# Side-chain swaps in a minibinder for a GyrI-like protein

The target is a GyrI-like small molecule binding domain-containing protein from Bacillales.

Target sequence: MEIVIETILNIEGNRGLRRGTFHVLDREFKKNPTFTAAVTAYEWIQSQIRESGFRQTVIEKVTWNENNDITEDVKQIRPIIKDDLPF

Starting binder sequence: SLERRIDRLIREMFRLFDRMAAIAPDVVYDDPGGPDSTSIPLNPAEDRDFYARIRRMRREMRGDEEFGRLARRLARVFDEHVRARRRLAAQ

Here is the predicted structure of the unmutated complex.
């Protein structure tokens, strides 16, 4: 199945809104939709940070299918290590 | 409220992007090697580059009437979005 992830990232003061479509496994999504969406978003955010040159990034907002706010869930997928990780 | 108007304009722009991408995904999507994604600037400093992106898409799709219509509408909706952002910042 497909879900839509939207991100607002602040990359060293530059705020951008991105919207992407992602394929997720039906079984995994049915088991835990919040976790499945948060992992998908986390991986995409990592790729955006890498594309920026590993600049310091603040995760301002993450949603799936417009109305499901997973911002805090995404932040918990991996510990944010100050100065060693861009977000 | 201005916040709700901005949200509606953002939704309309993404719908226009979706329709344009259905015609020419390689022209519209941000990263050919990445996910099917589009972006809308939130900082005024990026507005000029966004208009330039619309002009480039129109040039690449010259001759496709439906794409041209959608791209012109996208530019108009983005104009309204920029005006709404300016009014919100002035409050």
């Amino acid at each position: 199945m497909e879900i839509v992830i939207e991100t607002i990232l602040n990359i060293e003061g530059n705020r951008g809104l991105r919207r992407g479509t992602f394929h997720v496994l039906d079984r995994e999504f049915k088991k835990n939709p919040t976790f499945t969406a948060a992992v998908t978003a986390y991986e995409w955010i990592q790729s955006q940070i890498r594309e920026s040159g590993f600049r310091q990034t603040v995760i301002e907002k993450v949603t799936w299918n417009e109305n499901n706010d997973i911002t805090e869930d995404v932040k918990q997928i991996r510990p944010i290590i100050k100065d060693d990780l861009p977000f | 409220s201005l916040e709700r108007r901005i949200d509606r304009l953002i939704r309309e722009m993404f719908r226009l992007f979706d329709r344009m991408a259905a015609i020419a995904p390689d022209v519209v999507y941000d990263d050919p090697g990445g996910p099917d994604s589009t972006s809308i600037p939130l900082n005024p400093a990026e507005d000029r580059d966004f208009y330039a992106r619309i002009r480039r898409m129109r040039r690449e799709m010259r001759g496709d009437e439906e794409f041209g219509r959608l791209a012109r509408r996208l530019a108009r909706v983005f104009d309204e979005h920029v005006r709404a952002r300016r009014r919100l910042a002035a409050q």

All structures and binding effects here are computed rather than measured, so they may be mistaken.

## Variant 1

What happens when the starting binder gets T to F at position 38, in its strand, and R to A at position 48, in its second helix?

Result: Predicted affinity rises, and this becomes the best design so far. F38 keeps the backbone hydrogen bond to target R19 and adds packing against that residue. Position 48 has no lasting target contact before or after, and binder N43 loses a hydrogen bond to target N14. The new packing may explain the gain, but the two swaps are not separated here.

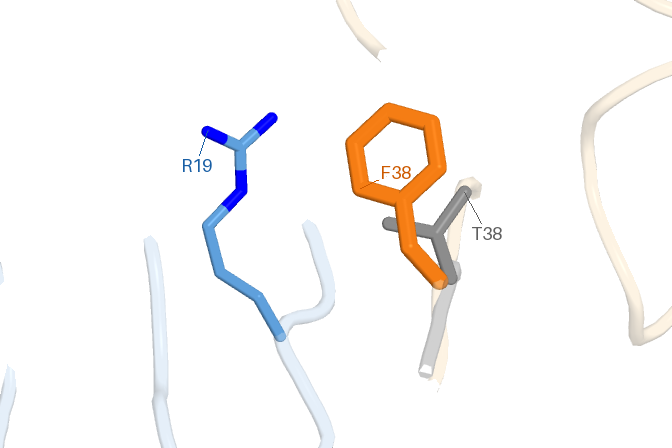
T to F at position 38 beside target R19, with the old side chain gray, the new one orange and the target blue. Throughout, dashed lines are the polar contacts of just the one model drawn; the text goes by what most predictions agree on, which may be fewer bonds.

## Variant 2

How does R to H at position 11, in the binder's first helix, compare with the best design so far?

Result: The swap is predicted to be strongly deleterious and is dropped. R11 forms a salt bridge with target E6, whereas H11 makes a hydrogen bond there and rests against target E66. Histidine is shorter and mostly uncharged, so it probably suits this acidic patch less well.

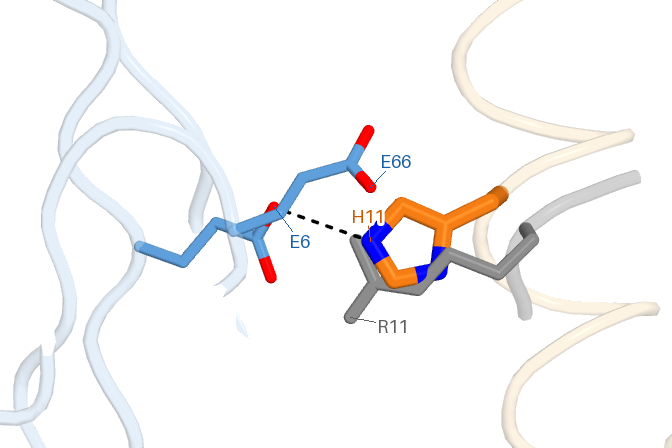
R to H at position 11, with target E6 and E66.

## Variant 3

What follows from D to R at position 18, in the first helix, together with I to Y at position 40, in the strand?

Result: Predicted affinity falls sharply, and neither swap is kept. Beforehand, D18 pairs with the charge of target R19, and the I40 backbone bonds to target L17. Afterward the binder cannot be placed reliably, so its new contacts are unknown. Repulsion between arginines and crowding by tyrosine are both possible causes.

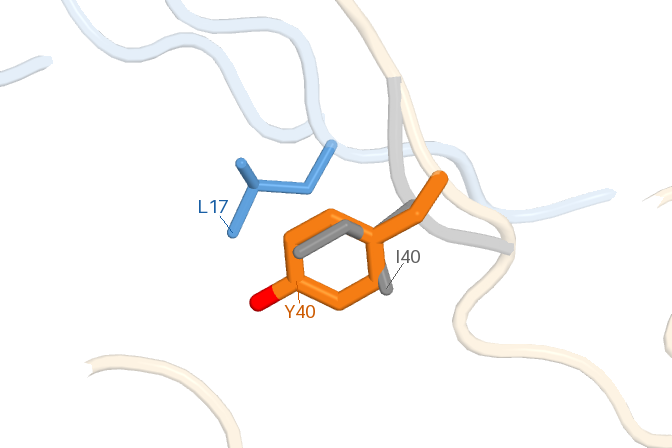
I to Y at position 40, with target L17.

## Variant 4

What does F to Y at position 38 do in the binder's strand?

Result: The predicted effect is strongly negative, so F38 stays. Tyrosine retains the backbone bond and packing with target R19 and even adds a hydrogen bond to it. Next door, however, binder S39 trades its hydrogen bond to target R18 for simple packing, while binder N43 regains its bond to target N14. Accommodating the extra hydroxyl may disturb the strand by more than the new bonds repay.

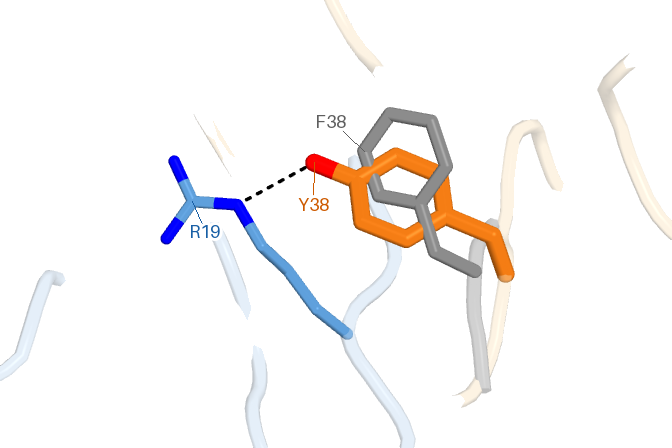
F to Y at position 38, with target R19.

## Variant 5

How does the binder respond to P to I at position 41, in the strand, plus E to L at position 46, in the second helix?

Result: There is a large fall in predicted affinity, and both swaps are discarded. P41 only grazes target R15, and I41 grazes target R15 and G16. Position 46 loses its faint contact with target N14.

Nearby, binder L42 stops packing against target I8, R15 and G16, although binder S39 and N43 gain contacts. The rigid proline may hold its neighbor in place, but a cost from L46 cannot be excluded.

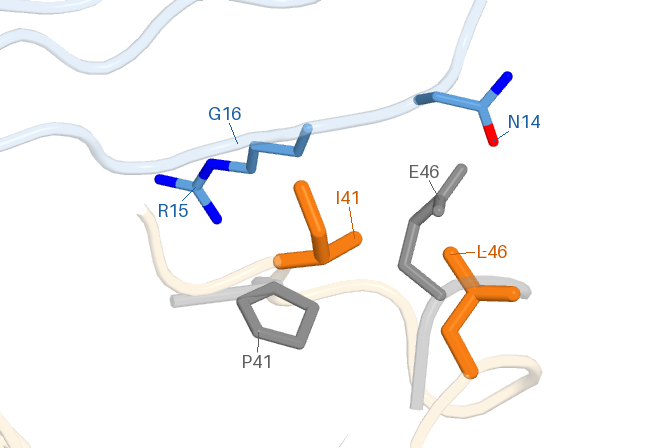
P to I at position 41 and E to L at position 46, with target N14, R15 and G16.

## Variant 6

What is the effect of I to V at position 10, in the first helix?

Result: This swap is predicted to be neutral, and I10 is retained. Both side chains lie against target L17, so the smaller one seems sufficient for this hydrophobic contact. Binder N43 also shifts its hydrogen bond from the backbone of target G13 to target N14.

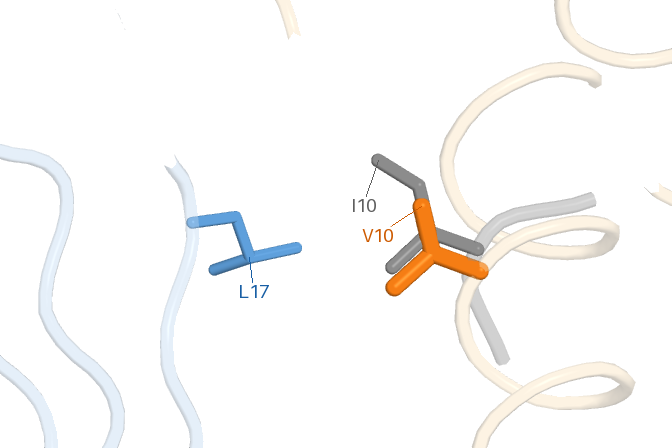
I to V at position 10, with target L17.

## Variant 7

What if F to Y at position 38 is combined with N to L at position 43, in the loop after the strand?

Result: Predicted affinity falls steeply, leaving the best design so far unchanged. Y38 again adds a hydrogen bond to target R19 while binder S39 loses its bond to target R18. L43 still touches target R15 but gives up the asparagine's bond to target G13 and its contact with target N14. Binder R11 also sits near the like charge of target R19. Tyrosine alone produces a large predicted loss, so the leucine's share is unclear.

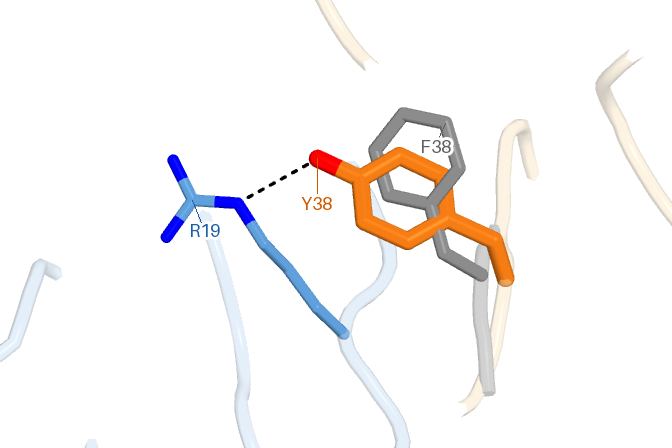
F to Y at position 38, shown against target R19.

## Variant 8

How do D to E at position 18, in the first helix, and N to Y at loop position 43 fare together?

Result: The pair is predicted to be highly deleterious and is set aside. E18 preserves the salt bridge to target R19, but binder F38 no longer packs against that arginine. Y43 leans on target G13 and R15 without the former hydrogen bond to G13. The longer acid might reposition R19, or the bulky ring might fit the loop poorly.

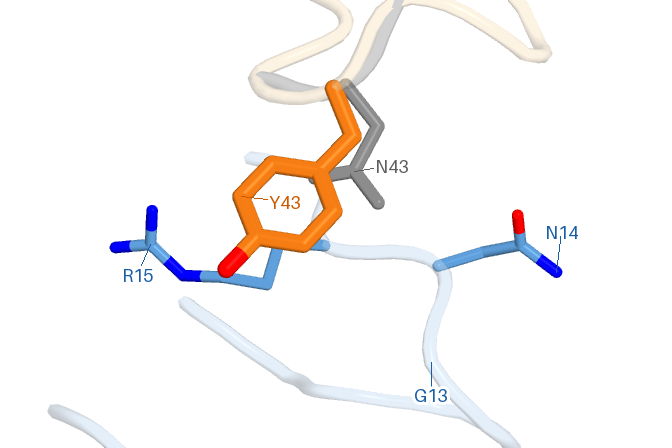
N to Y at position 43, with target G13, N14 and R15.

## Variant 9

What comes of F to V at strand position 38 along with L to M at loop position 42?

Result: The predicted effect is negative and large, so neither is carried forward. Both positions keep their backbone bonds, to target R19 and R15 respectively. However, V38 lacks the ring's packing against target R19, and M42 misses target I8 while still touching R15, G16 and L17. Backbone pairing apparently needs well-fitting side chains too, though either swap could account for the loss.

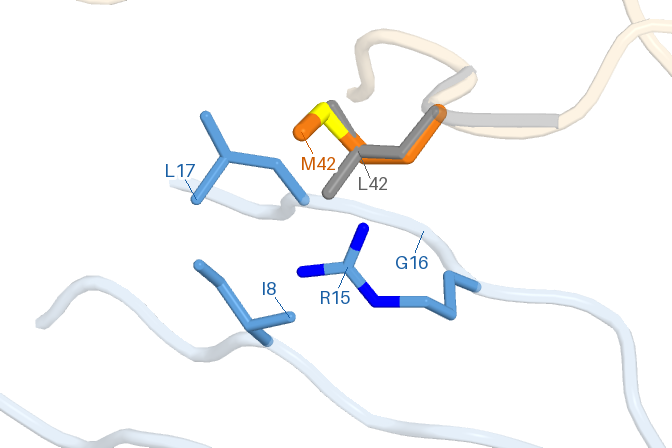
L to M at position 42, with target I8, R15, G16 and L17.

## Variant 10

What does N to I at loop position 43 do by itself?

Result: Predicted affinity is essentially unchanged, and N43 stays. Isoleucine loses the hydrogen bond to the backbone of target G13 but still rests against target N14 and R15. That bond therefore seems dispensable. Leucine and tyrosine here both lack the N14 contact, but their accompanying swaps prevent a clean comparison.

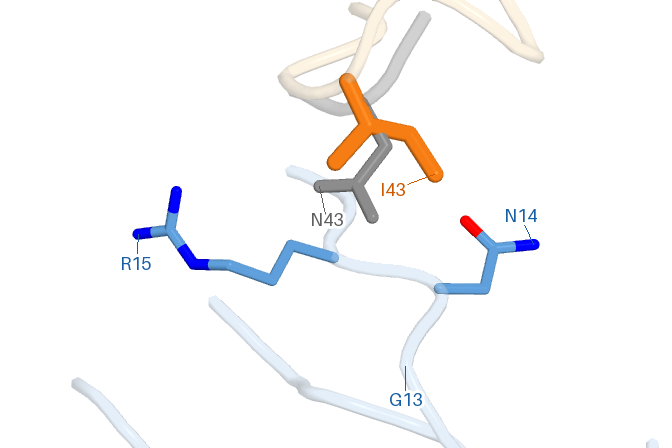
N to I at position 43, with target G13, N14 and R15.

## Variant 11

What happens with D to L at position 36, in the loop before the strand, plus F to Y at position 38?

Result: Predicted affinity falls a long way, and both swaps are dropped. L36 keeps the backbone bond to target T21, which does not involve the side chain. Y38 once more bonds to target R19 as binder S39 loses its bond to target R18, and binder N43 switches its bond from target G13 to N14. Tyrosine could explain the whole result, so this says little about L36.

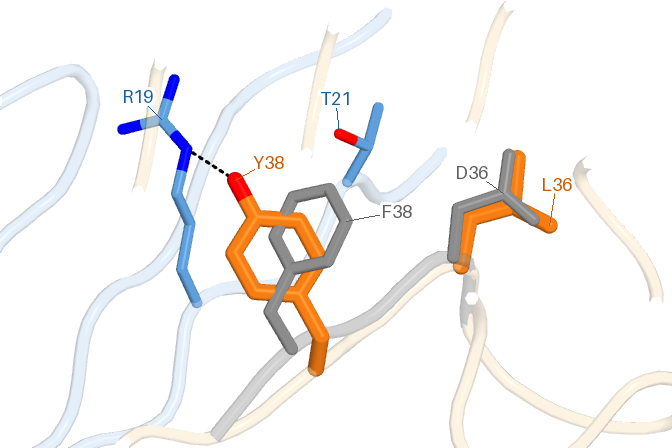
F to Y at position 38 and D to L at position 36, with target R19 and T21.

## Variant 12

How does S to V at position 39, in the strand, affect the design?

Result: The swap is predicted to be deleterious, so S39 remains. Valine packs against target G16 and R18 but has no hydroxyl to bond with R18. That arginine also loses its salt bridge with binder D30 and its hydrogen bond with binder S37. Binder A45 gains contact with target N14, yet the added packing apparently cannot replace the polar network around R18.

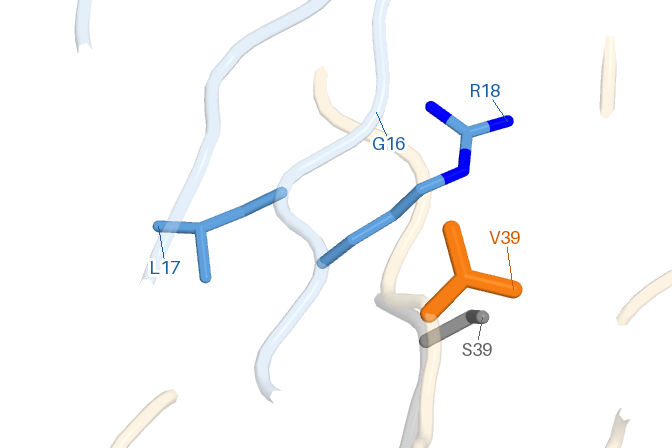
S to V at position 39, with target G16, L17 and R18.

## Variant 13

What follows from E to G at position 46, in the second helix?

Result: The predicted effect is positive, and G46 joins F38 and A48 in the best design so far. Both glutamate and glycine merely brush target N14. The neighboring binder A45 now settles against N14, while binder S37 loses its hydrogen bond to target R18. Glycine may give the backbone freedom to bring A45 closer, but the contacts of position 46 itself do not explain the gain.

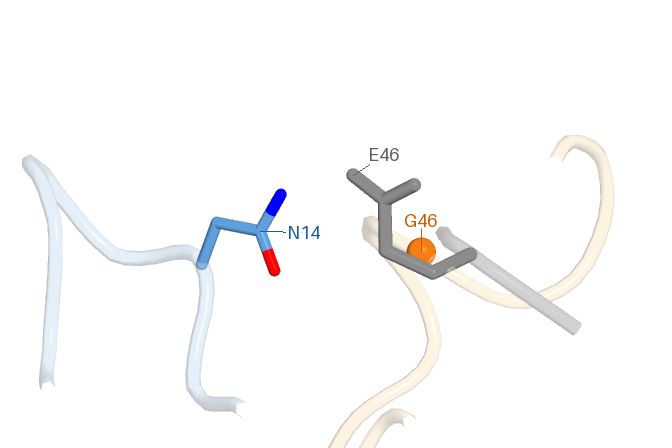
E to G at position 46, with target N14.

## Variant 14

What does D to A at position 18 do in the first helix?

Result: Predicted affinity holds about level, and D18 is kept. Alanine gives up the salt bridge to target R19 and makes no lasting contact of its own. Binder F38 also stops packing against R19, while binder D30 gains packing against target R18. Neither lost contact appears essential in this setting, unless the new one compensates.

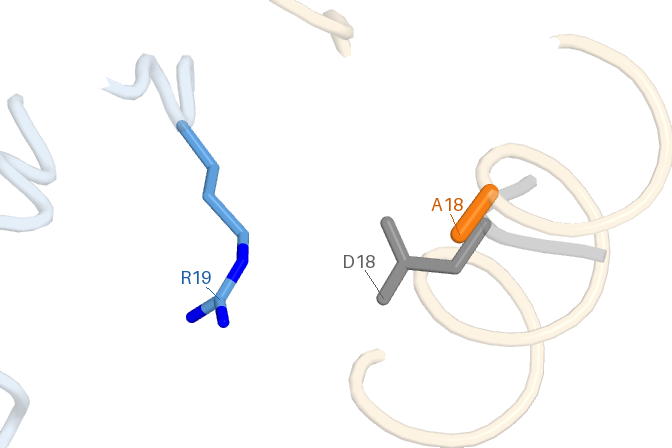
D to A at position 18, with target R19.

## Variant 15

How does the design fare with F to A at strand position 38?

Result: Predicted affinity falls, and F38 stays in place. A38 only skims target L17 and R18, losing both the packing and the backbone bond with target R19. Binder I10 comes away from target L17, and binder S39 touches target R18 without bonding to it. These wider changes suggest that the ring helps seat the strand and first helix, beyond its own contact with R19.

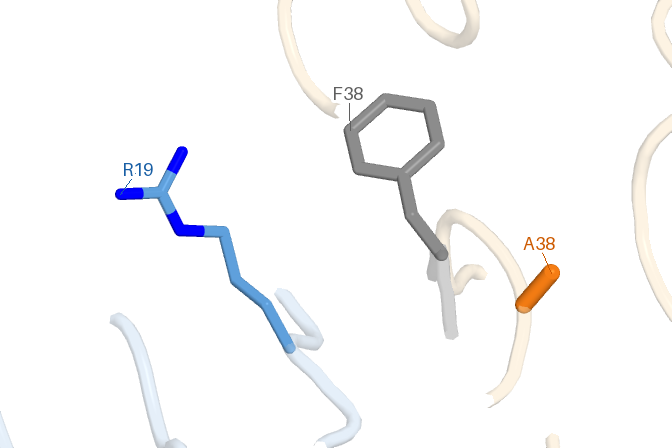
F to A at position 38, with target R19.

## Variant 16

What is the effect of D to E at position 18, in the first helix, with P to H at loop position 35?

Result: Together they are predicted to be deleterious, and neither is adopted. E18 keeps the salt bridge to target R19, and H35 lies against target F22 and W44 as proline does. Elsewhere, binder D36 loses its backbone bond to target T21, F38 its packing against target R19, and S39 its bond to target R18, although binder S37 gains contact with R18. Proline may shape the loop for pairing with T21, but E18 could also contribute.

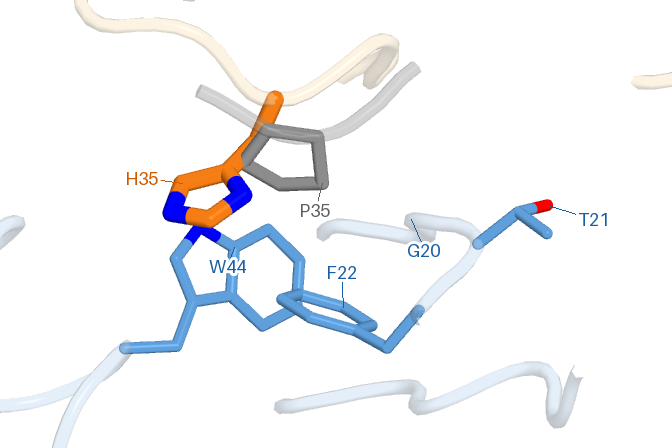
P to H at position 35, with target G20, T21, F22 and W44.

## The overall best design

Variant 13 is the overall best, carrying T to F at position 38, E to G at position 46 and R to A at position 48. Its predicted affinity is far above that of the start, and its interface is modelled with confidence.

Final binder sequence: SLERRIDRLIREMFRLFDRMAAIAPDVVYDDPGGPDSFSIPLNPAGDADFYARIRRMRREMRGDEEFGRLARRLARVFDEHVRARRRLAAQ

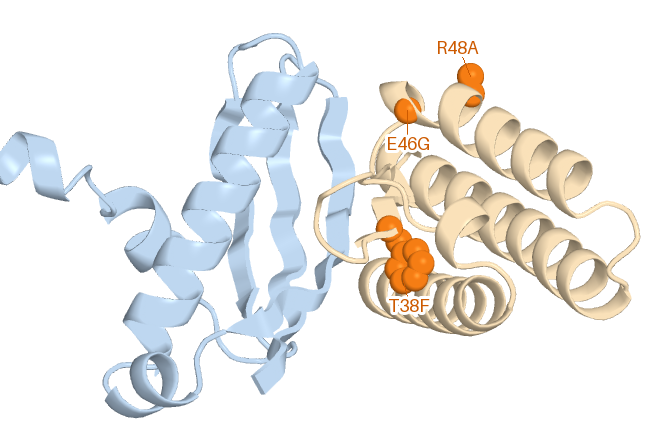
The whole final complex, with the target pale blue, the binder pale orange and the side chains that differ from the start as orange spheres.

## What this target wants from a binder

The predictions favor a binder whose strand and flanking loops pair with the target's backbone, joining binder positions 36, 38, 40 and 42 to target T21, R19, L17 and R15. At binder position 38 they favor phenylalanine over both the more polar tyrosine and the much smaller alanine. They also favor a small hydrogen-bonding side chain at 39, facing target R18, and a long positive one at 11, facing target E6.

Hydrophobic contacts surround this core. Binder I10 and F14 meet target L17, binder L42 reaches target I8, and binder P35 lies against target F22 and W44. Keeping P35, I40, P41 and L42 is the cautious choice, although the evidence comes only from paired swaps. At the edge of the interface, glycine is favored over glutamate at binder position 46.

Valine at 10, alanine at 18 and isoleucine at 43 are each predicted to be tolerated. The predictions argue against removing the charge at 11, adding a hydroxyl to the ring at 38 or stripping that ring away. They also argue against disturbing the hydrogen bond from binder S39 to target R18, since predicted affinity falls in every variant that loses it.